# Fitting a minibinder to a DUF4440 protein

The target, a DUF4440 domain-containing protein from Colwelliaceae, offers a mixed surface: strands bearing aliphatic and aromatic side chains, interspersed with charged and polar groups. A binder must cover the greasy patches without leaving buried polar groups short of partners. The 89-residue starting minibinder approaches it with two helices and a long, acidic N-terminal loop. All structures and binding effects here are computed by a predictive model, not measured.

Target sequence: MKNFLKLAVFIFCSSSPAYANEQALAELDAYWAEAERAVLEGDFAAYKASYHEDAILVSGFKNVSYPIANALARWQQGFDDTKDGKITASVEFRFSKRFHDQTTAHETGLFFYSTTDENGNKSDFIAHMDALLVKKSGKWVMMMEFQKSQASQAQWDALM

Starting binder: DDDFAFFGDFDDDDDDEDEGEQKVSKKAAKRLLKIVKKLFKRHKKQEKEHIEFLFQWLKFMFKNNKLPELYKELIKFIDDNGVKVEELQ

In silico complex, binder last:
């Protein structure tokens, strides 16, 4: 019996591996676009909501790891200052490898983080990153964010 | 003093000895190991080098957070599956 899937095919289209794979990638693209928007607009609540409560930050710069809550607490002032217009901030992501199923993802690439401080001084930083994401209650959230090492402009440009 | 870099965790002024309150919980680490094992099964079919970075992460993290039982479980999993794990860059 083609049970409940017959009913869902016309509306949800979730039974085909190829279609399901394409949908997951579109959802992940939307995840990263939302992260970019939250940084740009200083939307701390939305940015915090993009993480699982048990998410882990791994720093290859300091050779440490700690709960994401510690990083979020440290980051909040920058978001608030951005929202208040005291500084500007932006981030862009580009990926070299993306693997996922319907509920888990491992994405490898670069982030390009840019700021302008209160005096108008600009700063750019490009880093290698790995991200592990899970789908919780229909929503993608970060489970591990690995900020690995500094990347070059040439490496960024190569990923388009 | 322009420490508005809320993605950057590369400030060399940070004191790592104060990490007691910042330790990764066993619950979170165990959840992560489960996720990585699932991803490993999928990546083993597709791209081995990509998977090896995940194990580099876990070794690094479990050791730094003093999680010896999970570290032992991870090493056993790596050995049982013939995975080569290189040091972090």
């Amino acid at each position: 019996m083609k049970n409940f899937l017959k009913l869902a095919v016309f509306i949800f289209c979730s039974s085909s591996p190829a279609y399901a794979n394409e949908q997951a990638l579109a959802e992940l693209d939307a995840y990263w676009a939302e992260a970019e928007r939250a940084v740009l607009e200083g939307d701390f609540a939305a940015y915090k909501a993009s993480y699982h409560e048990d998410a882990i930050l791994v720093s290859g710069f300091k050779n440490v790891s700690y709960p994401i809550a510690n990083a979020l607490a440290r980051w909040q002032q920058g978001f608030d200052d951005t929202k208040d217009g005291k500084i500007t901030a932006s981030v862009e992501f580009r990926f070299s490898k993306r693997f996922h199923d319907q509920t888990t993802a491992h994405e490898t690439g670069l982030f390009f983080y840019s700021t302008t401080d209160e005096n108008g001084n600009k700063s750019d930083f490009i880093a290698h990153m790995d991200a592990l994401l899970v789908k919780k209650s229909g929503k993608w959230v970060m489970m591990m964010e690995f900020q690995k090492s500094q990347a070059s402009q040439a490496q960024w440009d190569a990923l388009m | 003093d322009d420490d508005f870099a809320f993605f950057g965790d590369f400030d060399d002024d940070d004191d790592d000895e104060d990490e007691g309150e910042q330790k990764v919980s066993k619950k979170a680490a165990k959840r992560l190991l489960k996720i990585v094992k699932k991803l490993f099964k999928r990546h083993k079919k597709q791209e081995k080098e990509h998977i090896e970075f995940l194990f580099q992460w876990l070794k690094f993290m479990f050791k730094n957070n003093k999680l010896p039982e999970l570290y032992k479980e991870l090493i056993k999993f790596i050995d049982d599956n013939g995975v080569k794990v290189e040091e972090l860059q």

## 1. M61I

What does a branched side chain do at position 61, in the binder's second helix?

Result: M61I is predicted to be beneficial and is carried forward. Met61 lies against the target's Ile56 and Ser65, whereas Ile61 packs on Val58. A compact, less flexible hydrocarbon may suit this aliphatic strand better. New contacts also appear elsewhere, including a salt bridge from binder Glu21 to target Arg74.

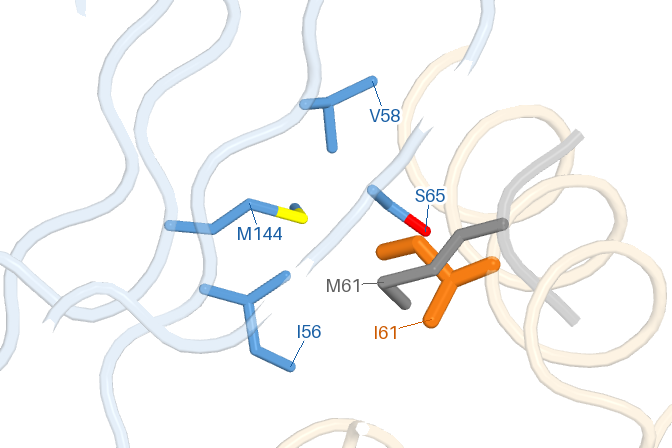
M61I near target Ile56, Val58, Ser65 and Met144, with the old side chain gray, the new one orange and target residues blue. Dashes in these pictures mark polar contacts in a single prediction; some don't hold up in repeat predictions, and the text doesn't count them.

## 2. F6H and F7L

What happens when two adjacent phenylalanines in the binder's N-terminal loop change together?

Result: The pair is predicted to be neutral, so the M61I design stays. His6 hydrogen-bonds to target Tyr113 but gives up Val39 and Phe79. Leu7 keeps the target's Phe111 and Tyr113 and adds Trp75, while losing the rest of Phe7's contacts, including a backbone hydrogen bond to Gln147.

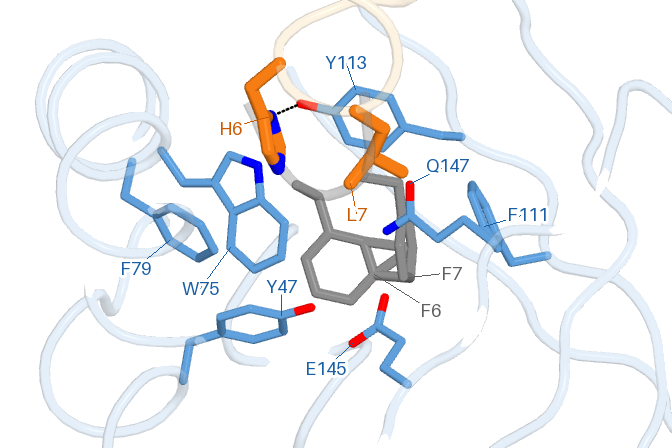
F6H and F7L among target residues including Trp75, Phe79, Phe111, Tyr113 and Gln147.

## 3. N65K

How does lysine fare in place of Asn65, in the binder's second helix?

Result: This variant is far inferior by the score and is dropped. Asn65 hydrogen-bonds to target Ser65, and Lys65 bonds to that residue's backbone. Meanwhile, binder Asn64 loses both its own bond to that backbone and its packing on target Val64. The long, charged side chain probably disturbs a close polar fit that two short amides can make.

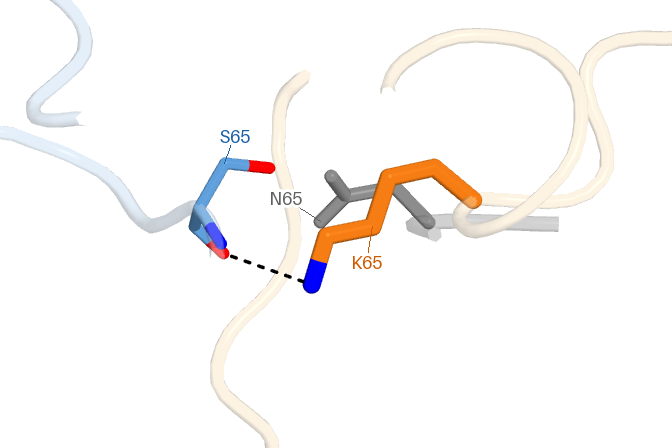
N65K beside target Ser65.

## 4. E47N

What follows from removing the charge at binder position 47, between the helices?

Result: E47N is predicted to be neutral and is not kept. Glutamate and asparagine both rest on target Phe99, a contact that apparently needs no negative charge.

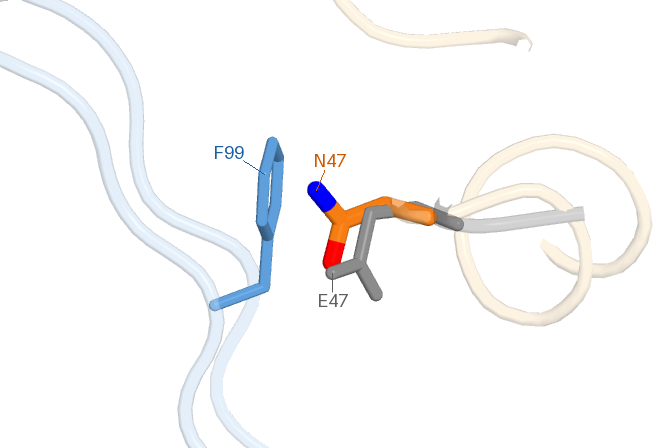
E47N beside target Phe99.

## 5. F6H

How does histidine at binder position 6 perform alone?

Result: The score is essentially unchanged, and Phe6 stays. His6 retains phenylalanine's packing on target Val39, Phe79 and Tyr113, reaches Ala89 and hydrogen-bonds to Tyr113. The new bond may only repay the cost of stripping water from a more polar ring.

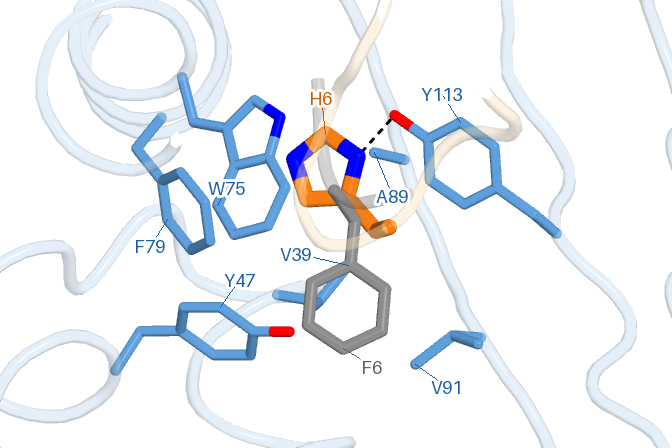
F6H near target residues including Val39, Phe79, Ala89 and Tyr113.

## 6. F10A

What if Phe10, in the binder's N-terminal loop, shrinks to alanine?

Result: The mutation is predicted to be neutral and is set aside. Phe10 packs on the target's Phe61 and Phe125, while Ala10 makes no lasting contact. That aromatic packing seems to contribute little.

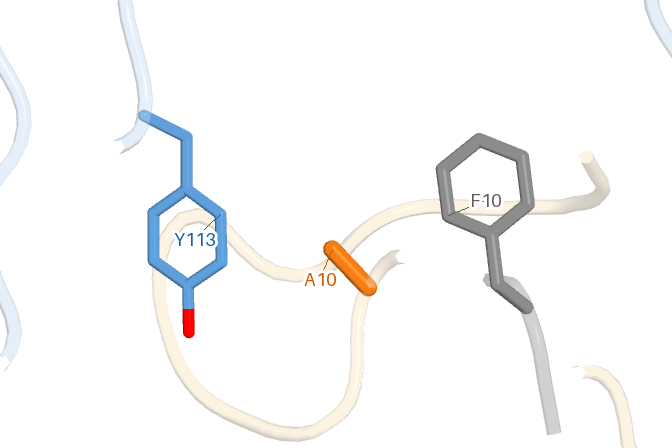
F10A and target Tyr113, with the old binder laid onto the new pose.

## 7. F4Y

What does an added hydroxyl do to Phe4, near the binder's N terminus?

Result: F4Y is neither superior nor inferior by the score, and is not adopted. Phe4 lies against target Phe125, but Tyr4 finds no consistent partner. This contact, too, looks dispensable.

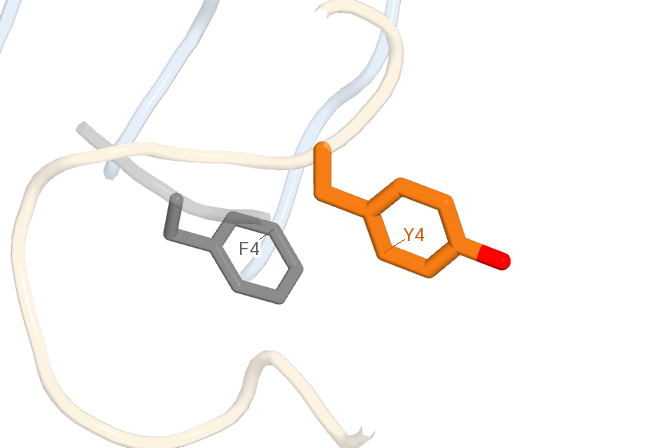
F4Y with the old binder laid onto the new pose and no target residue close enough to draw.

## 8. F10S and A28H

How does the binder respond to serine at loop position 10 with histidine at position 28, in the first helix?

Result: The combination is predicted to be deleterious and is discarded. Ser10 leaves target Phe61 and Phe125 and only grazes Arg74. His28 keeps alanine's contact with target Asp54, hydrogen-bonds to its backbone and reaches Pro67. However, the binder shifts, and its Arg31 comes away from target His52 and Met143. Since F10A is tolerated, crowding at position 28 is a plausible cause, but neither mutation is tested alone.

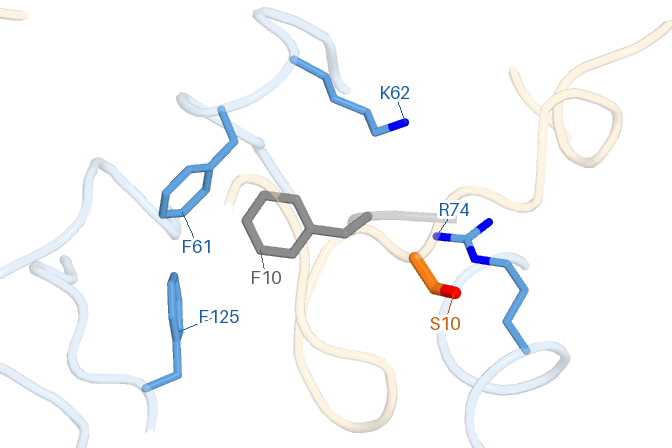
F10S near target Phe61, Lys62, Arg74 and Phe125.

## 9. Q22A

What is the effect of trimming Gln22, in the loop before the binder's first helix?

Result: Q22A is predicted to be neutral, leaving the best design so far unchanged. Both residues merely brush the target's Tyr66, Pro67 and Asn70, so there is probably little to lose.

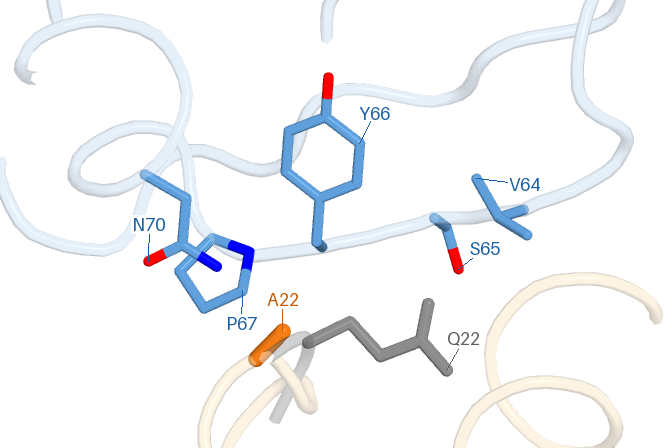
Q22A near target residues including Tyr66, Pro67 and Asn70.

## 10. K23Y

How does an aromatic ring compare with lysine at the next binder position?

Result: The score hardly moves, and Lys23 stays. Tyrosine can stack on proline, but here it only skims target Pro67, just as lysine does.

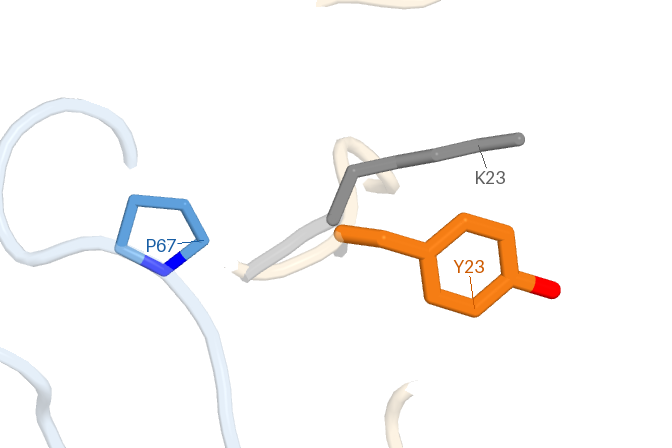
K23Y beside target Pro67.

## 11. F10V and H50T

What comes of placing valine at loop position 10 and threonine at position 50, in the binder's second helix?

Result: This variant is superior by the score and becomes the best design so far, with both mutations joining M61I. Val10 gives up target Phe61 and Phe125 without finding a stable replacement. His50 packs on target Lys97, Phe99 and His106 and hydrogen-bonds to His106; Thr50 still touches His106 but bonds to Lys97. Binder Glu47 also gains a salt bridge to Lys97. A smaller polar residue may make that lysine easier to engage, although the two mutations' effects cannot be separated.

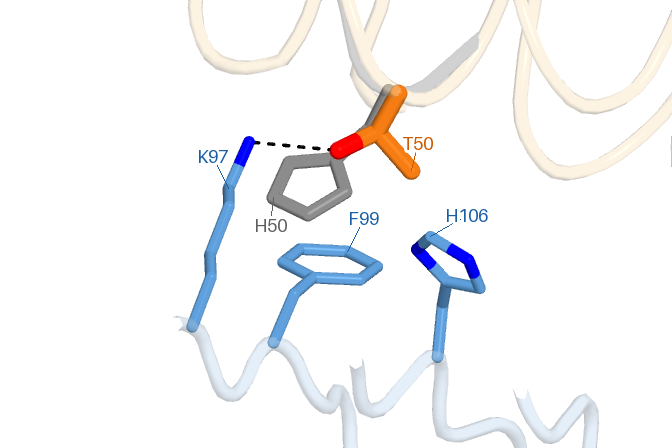
H50T near target Lys97, Phe99 and His106.

## 12. D9E

What does one more methylene do for Asp9, in the binder's N-terminal loop?

Result: D9E is predicted to be neutral and is not retained. Asp9 forms a salt bridge with target Arg74, whereas Glu9 has only a glancing contact with Gln147. An ion pair from a presumably mobile loop may be worth little.

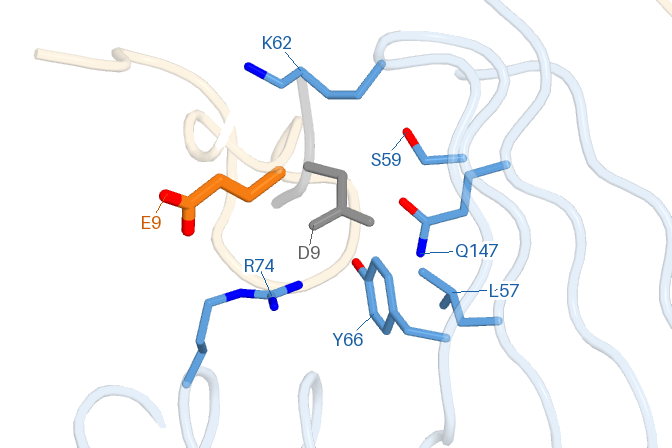
D9E near target residues including Arg74 and Gln147.

## 13. F4T and I35V

What happens with smaller side chains at loop position 4 and at position 35, in the binder's first helix?

Result: Together they are predicted to be neutral, and neither is kept. Phe4, on target Tyr113 in this comparison, gives way to a threonine that hardly reaches Arg74. Val35 preserves isoleucine's contact with target Val134 but loses Met143, suggesting some tolerance for a shorter hydrophobe.

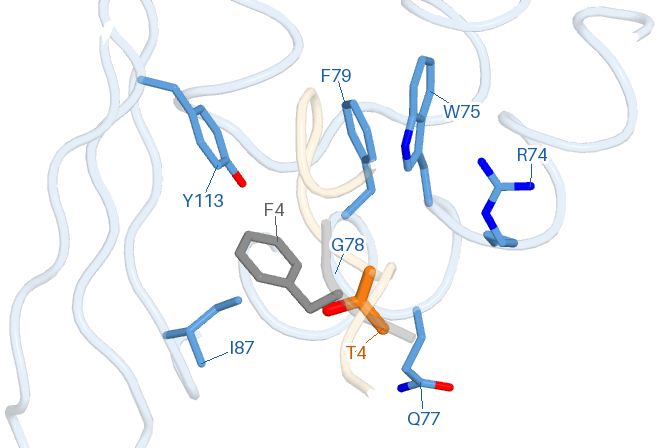
F4T near target residues including Arg74, Trp75 and Tyr113.

## 14. W57S

How does serine compare with Trp57, in the binder's second helix?

Result: W57S is predicted to be beneficial and joins the best design so far. Trp57 packs on target Asp130, Met144 and Phe146, and Ser57 keeps the last two. Along the helix, binder Glu49 gains a salt bridge to target Lys97, Thr50 hydrogen-bonds to target His106, and binder Phe53 packs on that histidine. Removing the bulky indole may let the helix seat better, outweighing contacts lost at binder Phe6 and Asn65.

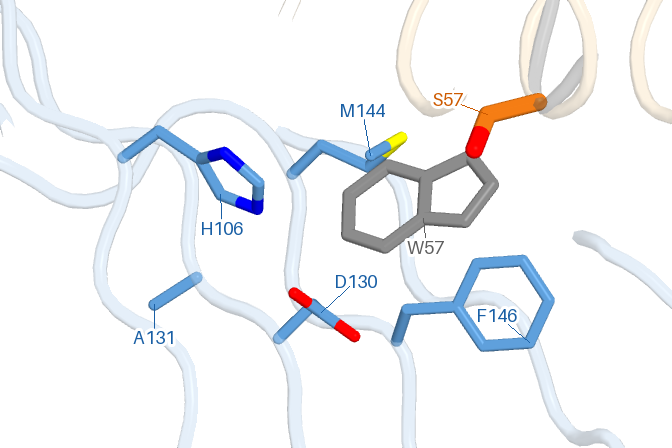
W57S near target residues including His106, Asp130, Met144 and Phe146.

## 15. F7L

How does leucine alone perform at binder loop position 7?

Result: By the score it is on a par with phenylalanine, which stays. The side chain moves from target Val39, Tyr47 and Tyr113 to Arg74 and Trp75, while binder Asp3 pairs with Arg74. The loop seems to have several comparable resting places.

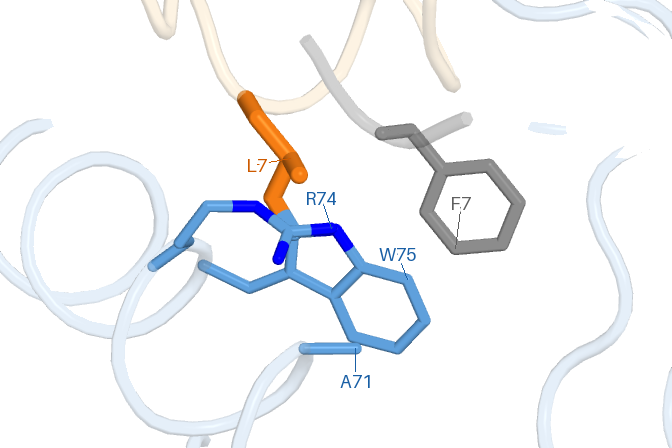
F7L near target Ala71, Arg74 and Trp75, with the old binder laid onto the new pose.

## 16. F4Y

What does tyrosine at binder position 4 do in the current background?

Result: F4Y is again predicted to be neutral and is left out. Packing on target Phe125 gives way to a faint contact with Tyr113, and binder Asp3 gains a salt bridge to Arg74.

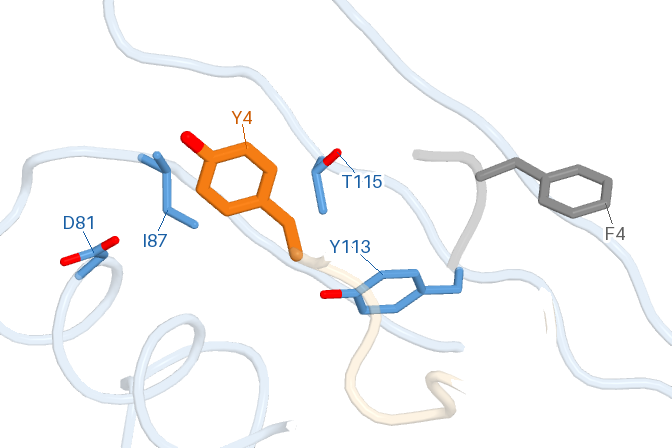
F4Y near target Asp81, Ile87, Tyr113 and Thr115, with the old binder laid onto the new pose.

## What this target wants

The best design overall is variant 14, carrying F10V, H50T, W57S and M61I. It is far superior to the start by the score, and its interface is predicted with confidence.

Final binder: DDDFAFFGDVDDDDDDEDEGEQKVSKKAAKRLLKIVKKLFKRHKKQEKETIEFLFQSLKFIFKNNKLPELYKELIKFIDDNGVKVEELQ

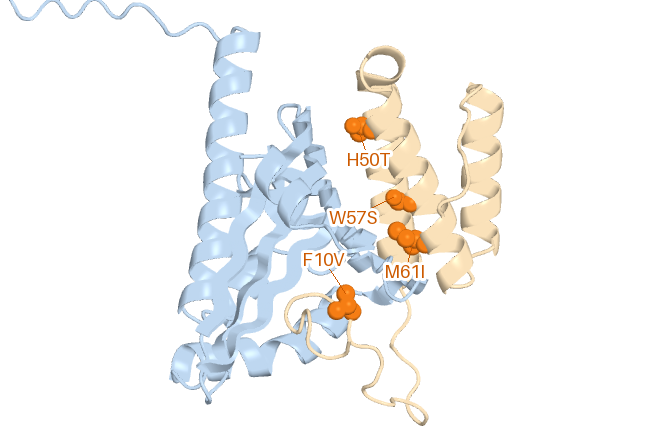
The final complex, with the target pale blue, the binder pale orange and side chains that differ from the start as orange spheres.

The predictions favor a closely fitted second helix. They prefer a branched hydrophobe at binder position 61, against target Ile56 and Val58, and a small residue at 57, over target Met144 and Phe146, which binder Phe53 also covers. Short amides at binder positions 64 and 65 suit target Ser65. At the helix's other end, Thr50, tested only with F10V, meets target His106 while binder Glu49 pairs with Lys97.

In the modelled first helix, Leu32, Ile35 and Leu39 cover the target's Ile56, Met144, Val134, Met143 and Phe99, while binder Arg31 and Arg42 pair with target Asp54 and Asp101. Of these binder positions, only 35 is varied.

The predictions argue against lysine at binder position 65, tryptophan at 57 and, less certainly, bulk at 28. Mutations confined to the N-terminal loop change contacts readily but bring no predicted gain.